# Fitting a nanobody to an N-acetyltransferase

A helical glutamate with a lysine for its next-door neighbour marks this site on a Lactobacillaceae N-acetyltransferase, offering our nanobody opposite charges side by side. All structures here are model-generated, and their effects on binding are predicted, not measured.

Target: MTLKAQLAAYTTITTERLTLRPVTLADAADIYAYLRDEETVKFISVPPAKSIEDVIENSIKSYFMLNPLGKWGIEYAGKLVGTIDLRLDDNNRSAEIGYVLNQAYWGQGIMPEAANAIVQLGFEKLNLVRIHAEHDVLNPKSGRVMIKIGMQREGIALKSLIVKGIVSDTVQYAITDEMYANYKLM

Starting nanobody: EVQLVESGGGLVQPGGSLTLSCAASGSNFSDYRMAWYRQAPGKKRELVAGILGSGVAAYMDSVKGRFTISRDNAKNSVYLQMNSLRAEDTAVYYCAARKVLDSRLGRAYQYWGQGTLVTVSS

Here is the predicted structure of the unmutated complex.
């Protein structure tokens, strides 16, 4: 059974404050609330959303519902406040983690809480050896989440990302299974 | 819903070896992190070693290279091989388990055995 097929058992994950669950069409207004904001989407690959219908067609149907495994909506206090995904590389038993959070909910530890659950899933249910993440050098706040979940900075990858026509350097972070064990067991 | 029973404690001379065992009852043993803690007289209980369901382990610095934690998920068992024992290793050793992805219980170990005494003495 592939790692992606194993994810079918983990489509819903609960934490202290959060429910990580599949994104549905009912989430469109909540997603539009943050995807319409130019600052929120500045460092992700999508342009600002034009309407709720744009979110339905170009985010929910085409991304979240098309390939739902490894993609979670972050529900907090009855509202979908962001998303987190785990993009598997089966051959290397590794994954990349990515996320976005509604700006109104920043500074409350929400993304570290969500990311900790996904990292736990990766190492303790999927037996990954490595989970990694990157952020644009101009987006240092994303790196704070990576540090809070026990990742180590590995360096800067020069001209490693082109987003909406802009060439960027990225800061690279990773956590290995042994690093995870030390942070969680000790 | 998980019961843990330690065994293998005893009296051993400095430089000797001892193997502790912990048998777990219950299902889905691979869903649990397992750990050995110890408590010496007059001291706080401290983590000695831990092991993920995958078998990846971590150790306190004072036991690295001397102790090895392992698990056999088919037998619902976890082990602590203790080599090059020292007087400071004298303690009651406890097996502990924590279910992964269980938000109700936070980060603390949920289940504990009754302990097994290890005495390192000339």
């Amino acid at each position: 059974m592939t790692l992606k097929a194993q994810l079918a058992a983990y489509t819903t994950i609960t934490t202290e404050r959060l429910t990580l669950r599949p994104v549905t069409l009912a989430d469109a207004a909540d997603i539009y609330a943050y995807l319409r904001d130019e600052e929120t989407v500045k460092f992700i690959s999508v342009p600002p959303a034009k309407s709720i219908e744009d979110v339905i067609e170009n985010s929910i149907k085409s991304y979240f519902m098309l390939n739902p495994l490894g993609k979670w909506g972050i529900e907090y206090a009855g509202k979908l406040v962001g998303t987190i995904d785990l993009r598997l590389d089966d051959n290397n038993r590794s994954a990349e983690i990515g996320y976005v959070l509604n700006q109104a909910y920043w500074g409350q530890g929400i993304m570290p809480e969500a990311a900790n659950a996904i990292v736990q899933l990766g190492f303790e249910k999927l037996n990954l050896v490595r989970i990694h993440a990157e952020h644009d050098v101009l987006n240092p706040k994303s790196g704070r989440v990576m540090i809070k979940i026990g990742m180590q900075r590995e360096g800067i990858a020069l001209k490693s990302l082109i987003v909406k026509g802009i060439v960027s350097d990225t800061v690279q972070y990773a956590i290995t299974d042994e690093m995870y064990a030390n942070y969680k067991l000790m | 819903e998980v019961q843990l029973v330690e065994s293998g404690g005893g009296l051993v001379q400095p430089g000797g070896s001892l193997t502790l065992s912990c048998a777990a009852s219950g299902s889905n043993f691979s869903d649990y992190r397992m750990a050995w803690y110890r408590q010496a007289p007059g001291k706080k209980r401290e983590l000695v070693a831990g092991i993920l369901g995958s078998g990846v382990a971590a150790y306190m610095d004072s036991v690295k290279g001397r102790f090895t934690i392992s698990r056999d998920n088919a037998k619902n068992s976890v082990y602590l091989q203790m080599n090059s024992l020292r007087a400071e290793d004298t303690a009651v050793y406890y097996c502990a388990a924590r279910k992964v992805l269980d938000s109700r219980l936070g980060r603390a170990y949920q289940y504990w055995g009754q302990g097994t005494l290890v005495t390192v003495s000339s």

Numbering runs sequentially along each chain rather than by an antibody scheme. Each mutant is made from, and compared with, the parent: the best nanobody so far.

## 1. Ser54His and Leu101Lys

Up, down or flat: where do Ser54His and Leu101Lys send binding?

Prediction: Down.

In the binder's CDR3 loop, Leu101 nestles against target Tyr10, Gln120, Leu121 and Lys125. Lysine keeps only a backbone hydrogen bond to Gln120, probably because its charge suits this partly greasy patch poorly. His54 in CDR2 adds packing against target Glu124 and Asn127, but its own effect is unknown.

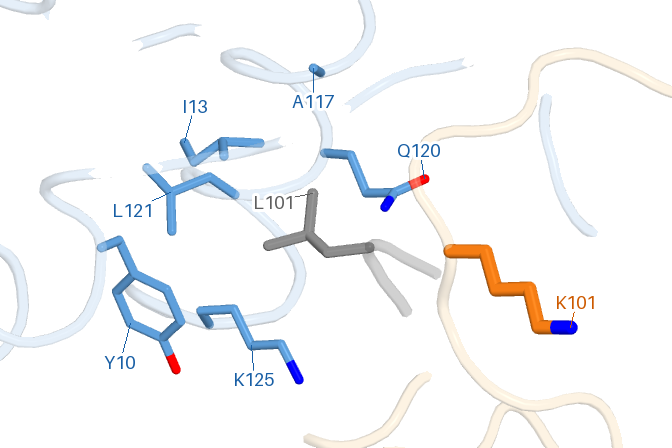
Leu101Lys near target Tyr10, Gln120 and Leu121, with the old side chain gray, the new orange and target residues blue. The close-ups each come from a single predicted structure, whose polar contacts are dashed; the text goes by what most predictions agree on, which may be fewer bonds.

## 2. Gly50Arg

Does Gly50Arg bring stronger binding than the parent's?

Prediction: No, binding weakens.

Gly50 in CDR2 grazes target Leu185. Arginine hydrogen-bonds to the backbone of target Ala181, but binder Arg33 and Leu47 lose packing, which suggests crowding.

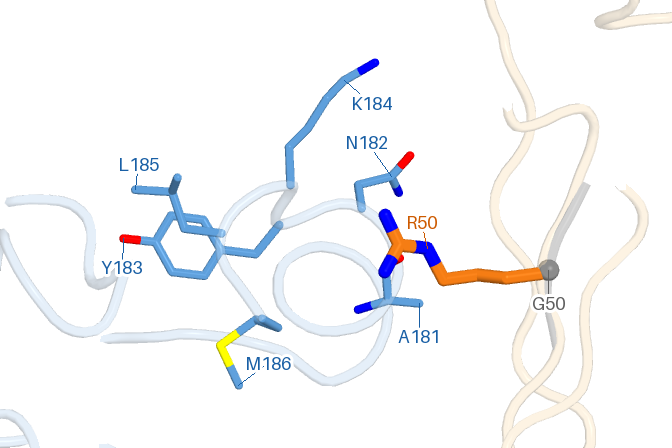
Gly50Arg near target Ala181, Leu185 and Met186.

## 3. Ala58Val

What is the binding outcome of Ala58Val?

Prediction: No meaningful shift.

Both side chains at this CDR2 position rest on target Ala181, Asn182, Leu185 and Met186. The extra methyl groups seem to fit without finding new partners, and the parent keeps alanine.

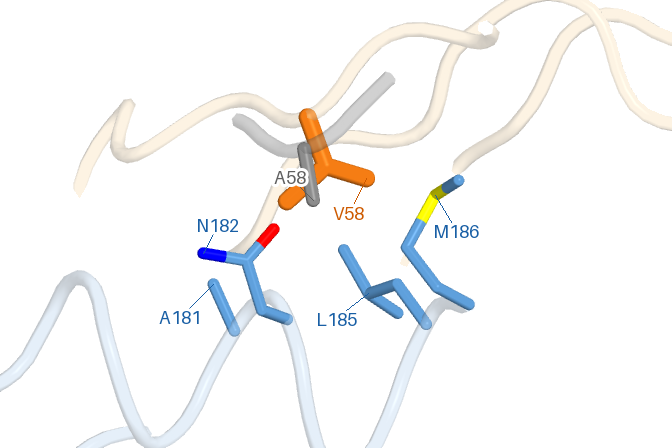
Ala58Val near target Ala181, Asn182, Leu185 and Met186.

## 4. Ser103Glu

Is Ser103Glu expected to improve on the parent?

Prediction: No, they are roughly equal.

This CDR3 edit trades contact with target Thr15 for a hydrogen bond to Gln120, while binder Arg33 nears the similarly charged target Lys184. Gains and losses may cancel.

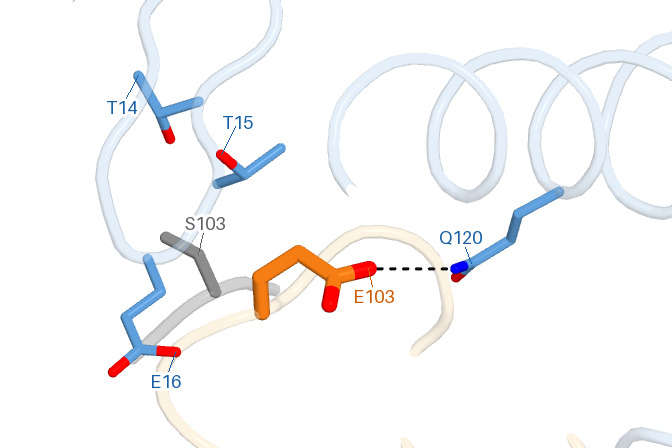
Ser103Glu near target Thr15 and Gln120.

## 5. Ser54Asn

Where does Ser54Asn land relative to the parent?

Prediction: On par.

A glancing contact with target Asn127 becomes a hydrogen bond. Such bonds often gain little, since they replace bonds to water.

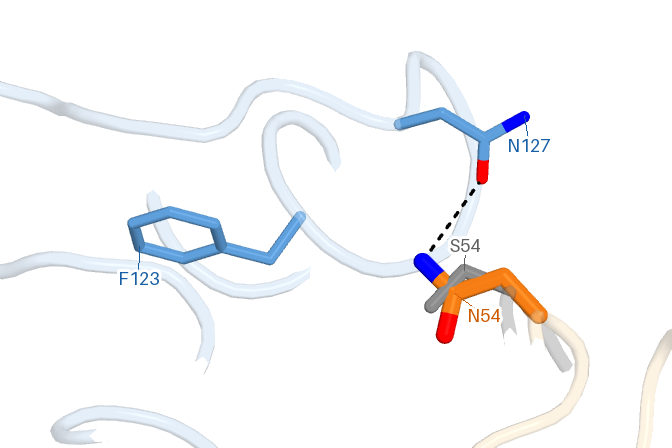
Ser54Asn near target Phe123 and Asn127.

## 6. Ser30Asp and Ala58Val

Suppose you need a binder at least as good as the parent. Does Ser30Asp with Ala58Val clear that bar?

Prediction: Yes, it matches it.

Position 30 in CDR1 has no lasting target contact either way, and Val58 again keeps alanine's partners. The starting design remains the parent.

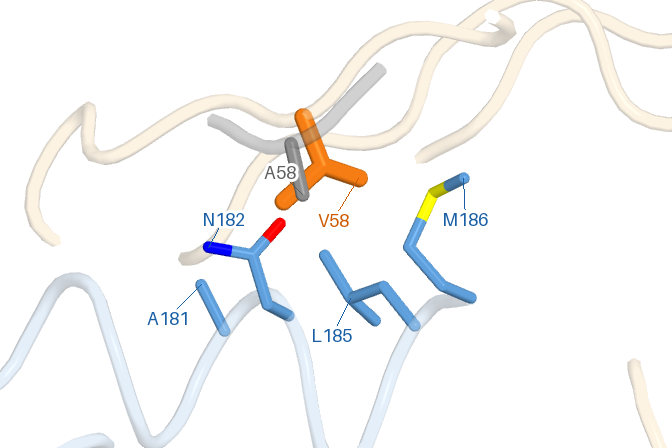
Ala58Val beside target Ala181, Asn182, Leu185 and Met186.

## 7. Asp31Asn and Ser54Ile

With Asp31Asn and Ser54Ile, is binding up, down or flat?

Prediction: Down.

Asp31 in CDR1 forms a salt bridge with target Lys125, whereas neutral asparagine offers just a hydrogen bond. Ile54 leans on target Asn127, but binder Val100 and Leu101 shed some packing. The lost charge is a plausible cause, though neither edit is isolated.

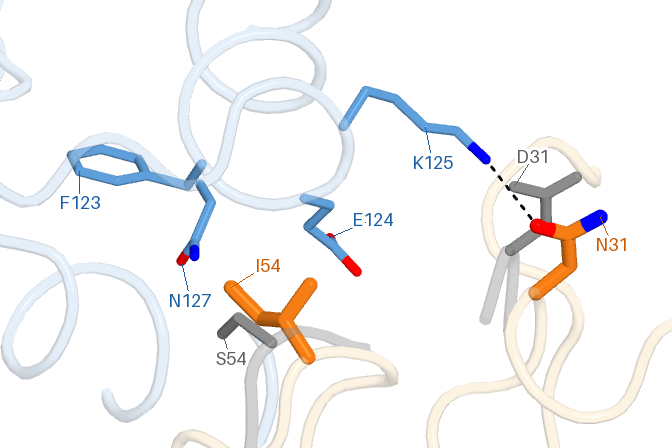
Ser54Ile and Asp31Asn near target Lys125 and Asn127.

## 8. Gly50Ser

Does Gly50Ser strengthen binding?

Prediction: No, binding weakens greatly.

Glycine lies just within reach of target Leu185. With serine, the nanobody cannot be placed reliably, so there are no contacts to compare. Since arginine also loses here, this position may lack room for a side chain.

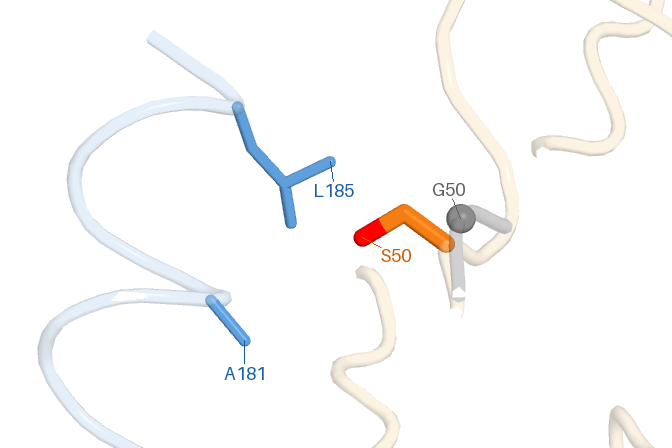
Gly50Ser near target Ala181 and Leu185.

## 9. Asp31Gln and Ser103Asp

What outcome do Asp31Gln and Ser103Asp have for binding?

Prediction: A reduction.

Gln31 only brushes target Lys125, giving up the salt bridge. Asp103 leaves target Thr15 and skims Thr14, and binder Leu101 loses its backbone hydrogen bond. Both mutants that neutralize position 31 fare worse, suggesting that its charge matters.

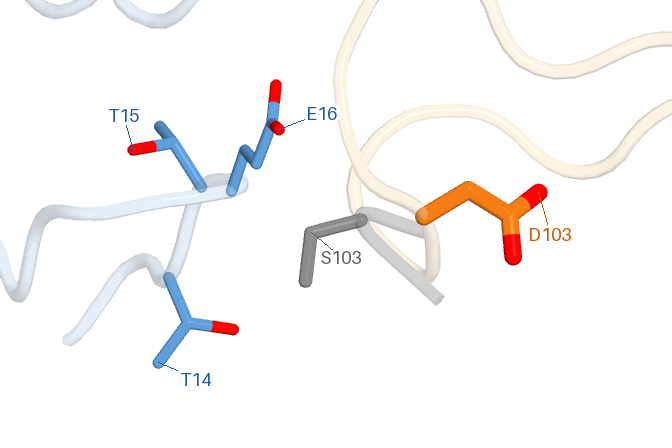
Ser103Asp near target Thr14, Thr15 and Glu16.

## 10. Val100Asn

Would you expect Val100Asn to be an improvement?

Prediction: No, a step backward.

Val100 in CDR3 lies against target Gln120, Glu124 and Lys125. Asparagine swaps this packing for a backbone hydrogen bond to Gln120. These polar target residues have hydrocarbon stems, which probably suit valine better.

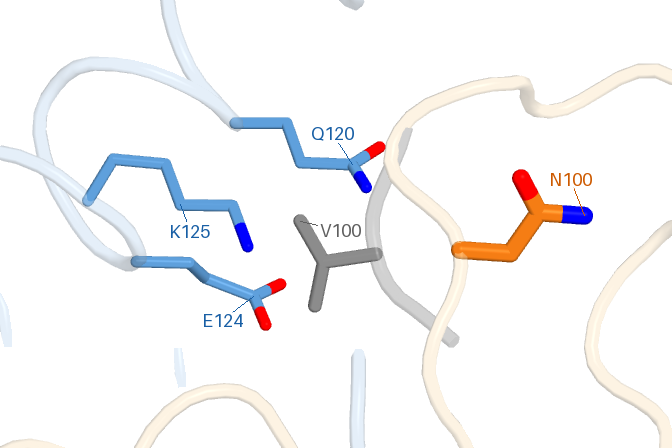
Val100Asn near target Gln120, Glu124 and Lys125.

## 11. Arg33Lys and Gly50Ser

Where does Arg33Lys with Gly50Ser land against the parent?

Prediction: Far below it.

In the parent's CDR1, Arg33 forms a salt bridge with target Glu124, hydrogen-bonds to Tyr180 and rests on Leu185. The mutant yields no trustworthy complex. Gly50Ser alone does likewise, so we cannot judge the lysine.

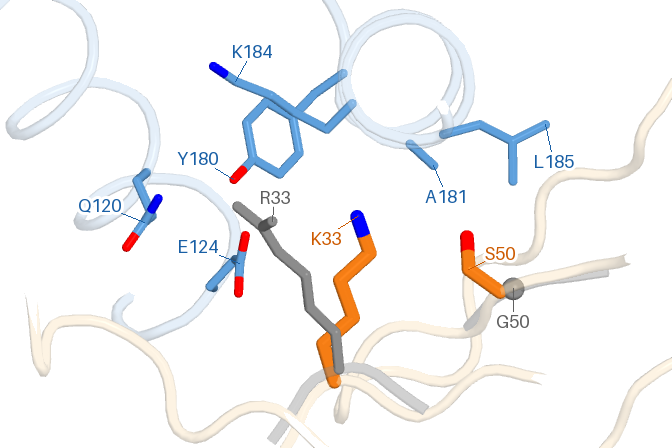
Arg33Lys and Gly50Ser near target Glu124, Tyr180 and Leu185.

## 12. Ser103Pro and Arg107Asp

Is the mutant with Ser103Pro and Arg107Asp at least as good as the parent?

Prediction: Yes, and it surpasses it.

Arg107 in CDR3 holds a positive charge near target Lys184, and aspartate turns that repulsion into a salt bridge. Pro103 covers target Thr14 as well as Thr15 and may stiffen the loop. Either edit could help, and both pass into the new parent.

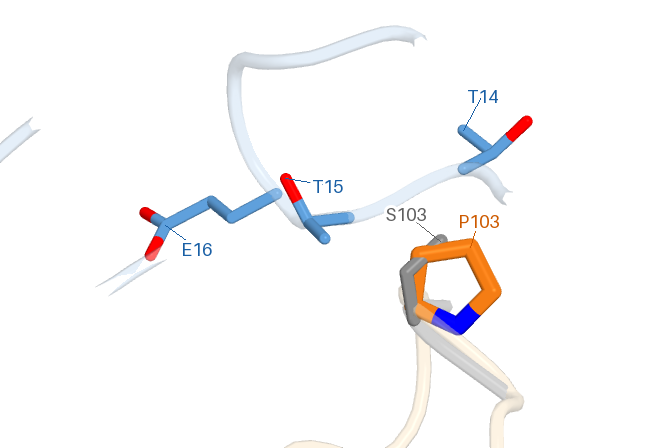
Ser103Pro near target Thr14, Thr15 and Glu16.

## 13. Pro103Thr and Asp107Arg

Up, down or flat: how do Pro103Thr and Asp107Arg affect binding?

Prediction: Down.

Thr103 still covers target Thr14 and Thr15, but Arg107 forfeits the bridge to target Lys184. The contacts point to the charge reversal, although losing proline's rigidity could also count.

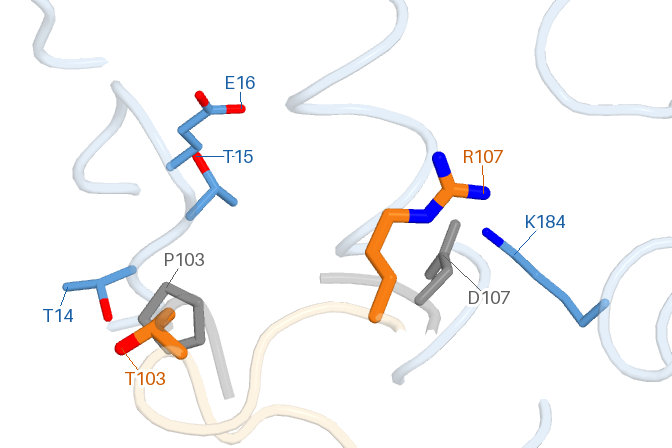
Pro103Thr and Asp107Arg near target Thr14, Thr15 and Lys184.

## 14. Gly53Ser and Leu105Ser

Do Gly53Ser and Leu105Ser bring stronger binding?

Prediction: Yes, binding strengthens.

Ser53 in CDR2 gains a faint touch on target Glu124, while position 105 in CDR3 still has no steady partner. Binder Asp107 settles against target Lys184, and binder Arg33 loses packing on Glu124. These small shifts do not clearly explain the gain. Both serines join the parent.

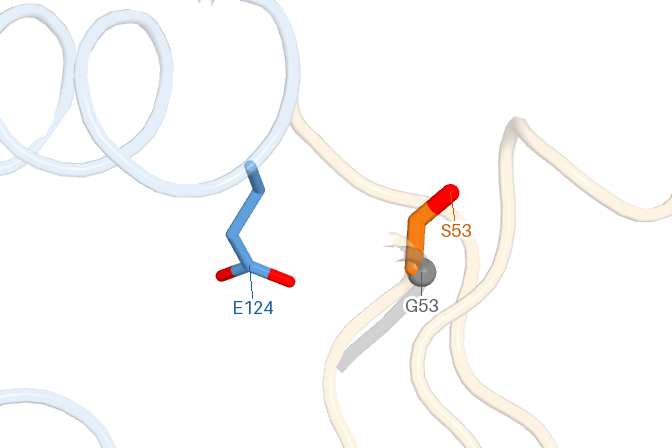
Gly53Ser near target Glu124.

## 15. Tyr59Phe and Leu101Arg

What is the binding outcome of Tyr59Phe with Leu101Arg?

Prediction: A large reduction.

Position 59 in CDR2 merely skims the target either way. Arg101, like lysine before it, keeps the backbone hydrogen bond but abandons leucine's packing, including that on target Tyr10, Ala117 and Leu121. Binder Asp107 also loses its salt bridge. Replacing leucine seems the likelier cause.

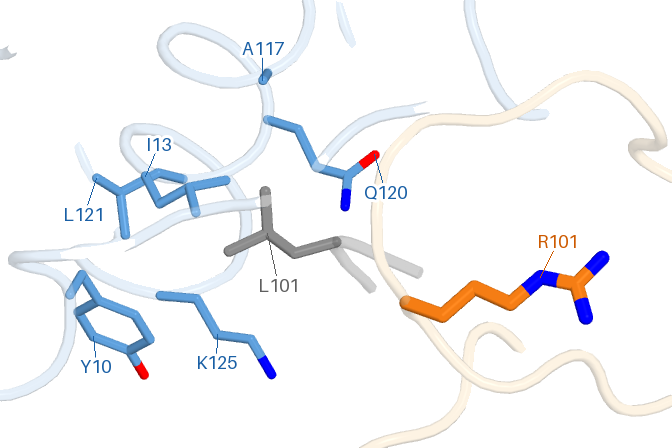
Leu101Arg near target Tyr10, Ala117 and Leu121.

## 16. Ser53Tyr and Val100Ile

Should Ser53Tyr with Val100Ile improve on the parent?

Prediction: No, they are roughly equal.

Despite its size, Tyr53 still only grazes target Glu124. Ile100 holds target Glu124 and Lys125 but releases Gln120. A new backbone hydrogen bond from binder Ser30 to Lys125 may offset packing lost here and elsewhere. Neither edit is kept.

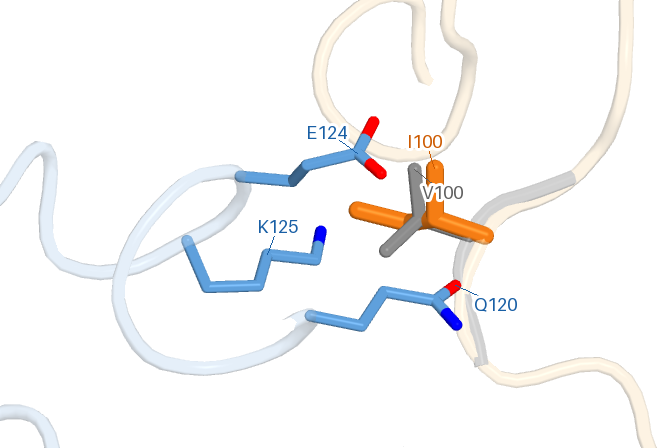
Val100Ile near target Gln120, Glu124 and Lys125.

## 17. Arg98Gly

Where does Arg98Gly stand relative to the parent?

Prediction: Above it.

Arg98 in CDR3 hardly reaches target Gln120, and glycine makes no steady contact. Binder Arg33 now switches its hydrogen bond from target Tyr180 to Gln120 and lies against the like-charged Lys184, which loses its bridge to binder Asp107. Removing bulk may let the interface settle, but these mixed changes leave the gain unexplained. The edit is carried forward.

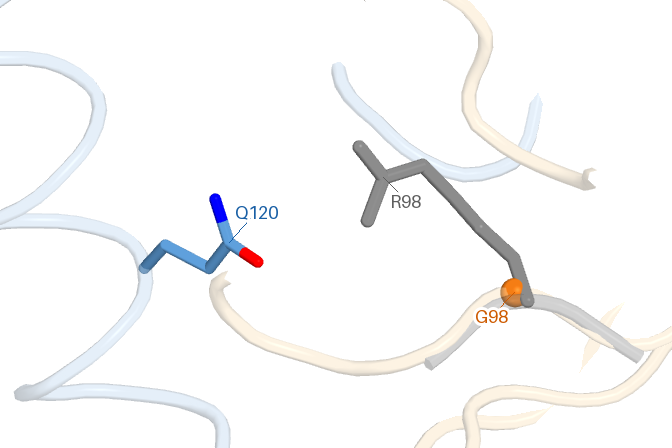
Arg98Gly near target Gln120.

## 18. Arg33Tyr and Val100Tyr

Does Arg33Tyr with Val100Tyr clear the bar set by the parent?

Prediction: No, it falls far short.

Tyr33 lies against target Glu124 but cannot form arginine's salt bridge. Tyr100 hydrogen-bonds to the target backbone at Ala117 and Leu121, while binder Leu101 loses target Tyr10 and its bond to Gln120. Lost charge and crowding may both contribute.

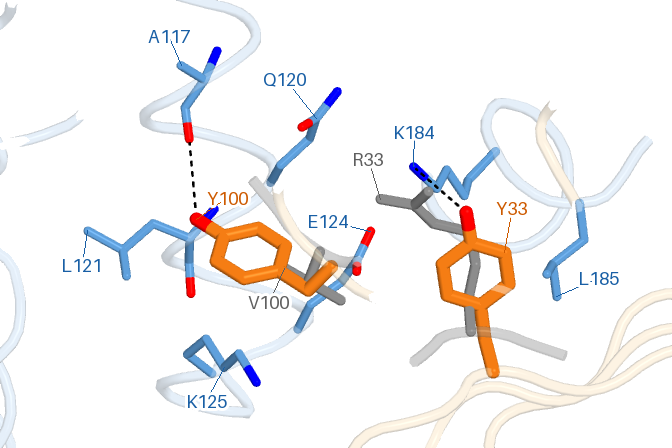
Val100Tyr and Arg33Tyr near target Gln120, Leu121, Glu124 and Lys184.

## What the predictions favor

The best design is mutant 17, carrying Gly53Ser, Arg98Gly, Ser103Pro, Leu105Ser and Arg107Asp. Its interface is confidently modelled, and its predicted binding is far better than the starting design's.

Final nanobody: EVQLVESGGGLVQPGGSLTLSCAASGSNFSDYRMAWYRQAPGKKRELVAGILSSGVAAYMDSVKGRFTISRDNAKNSVYLQMNSLRAEDTAVYYCAAGKVLDPRSGDAYQYWGQGTLVTVSS

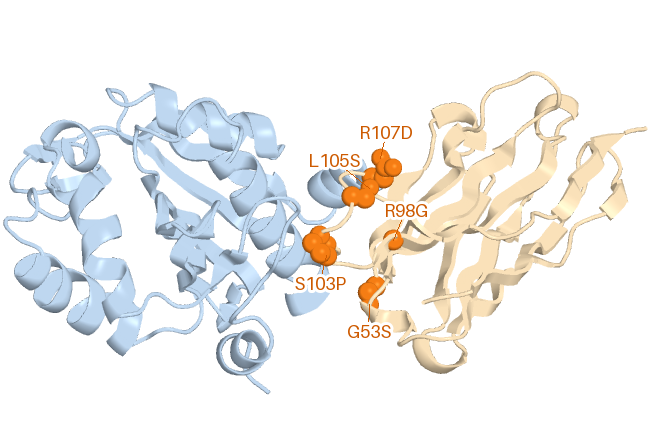
The final complex, with the target pale blue, the binder pale orange and side chains that differ from the start as orange spheres.

The predictions favor a binder that answers target Glu124 and Lys125 with the opposite charges of Arg33 and Asp31. Beside them, it needs aliphatic side chains: Val100 on the target's long polar residues, and Leu101 against target Tyr10, Ala117 and Leu121. Binder Leu47, Leu52, Val56 and Ala58 supply nonpolar cover along the target from Asp177 to Met186.

Binder Pro103, on the target's Thr14–Glu16 loop, and Asp107 are favored as a pair, although the latter's salt bridge does not survive in the best design. Glycine at 98 and the paired serines at 53 and 105 help with little direct contact.

In the binder, the predictions argue against adding a side chain at 50, placing a positive charge at 101 or asparagine at 100, and neutralizing 31 or 33. Only the warnings at 50 and 100 rest on single edits.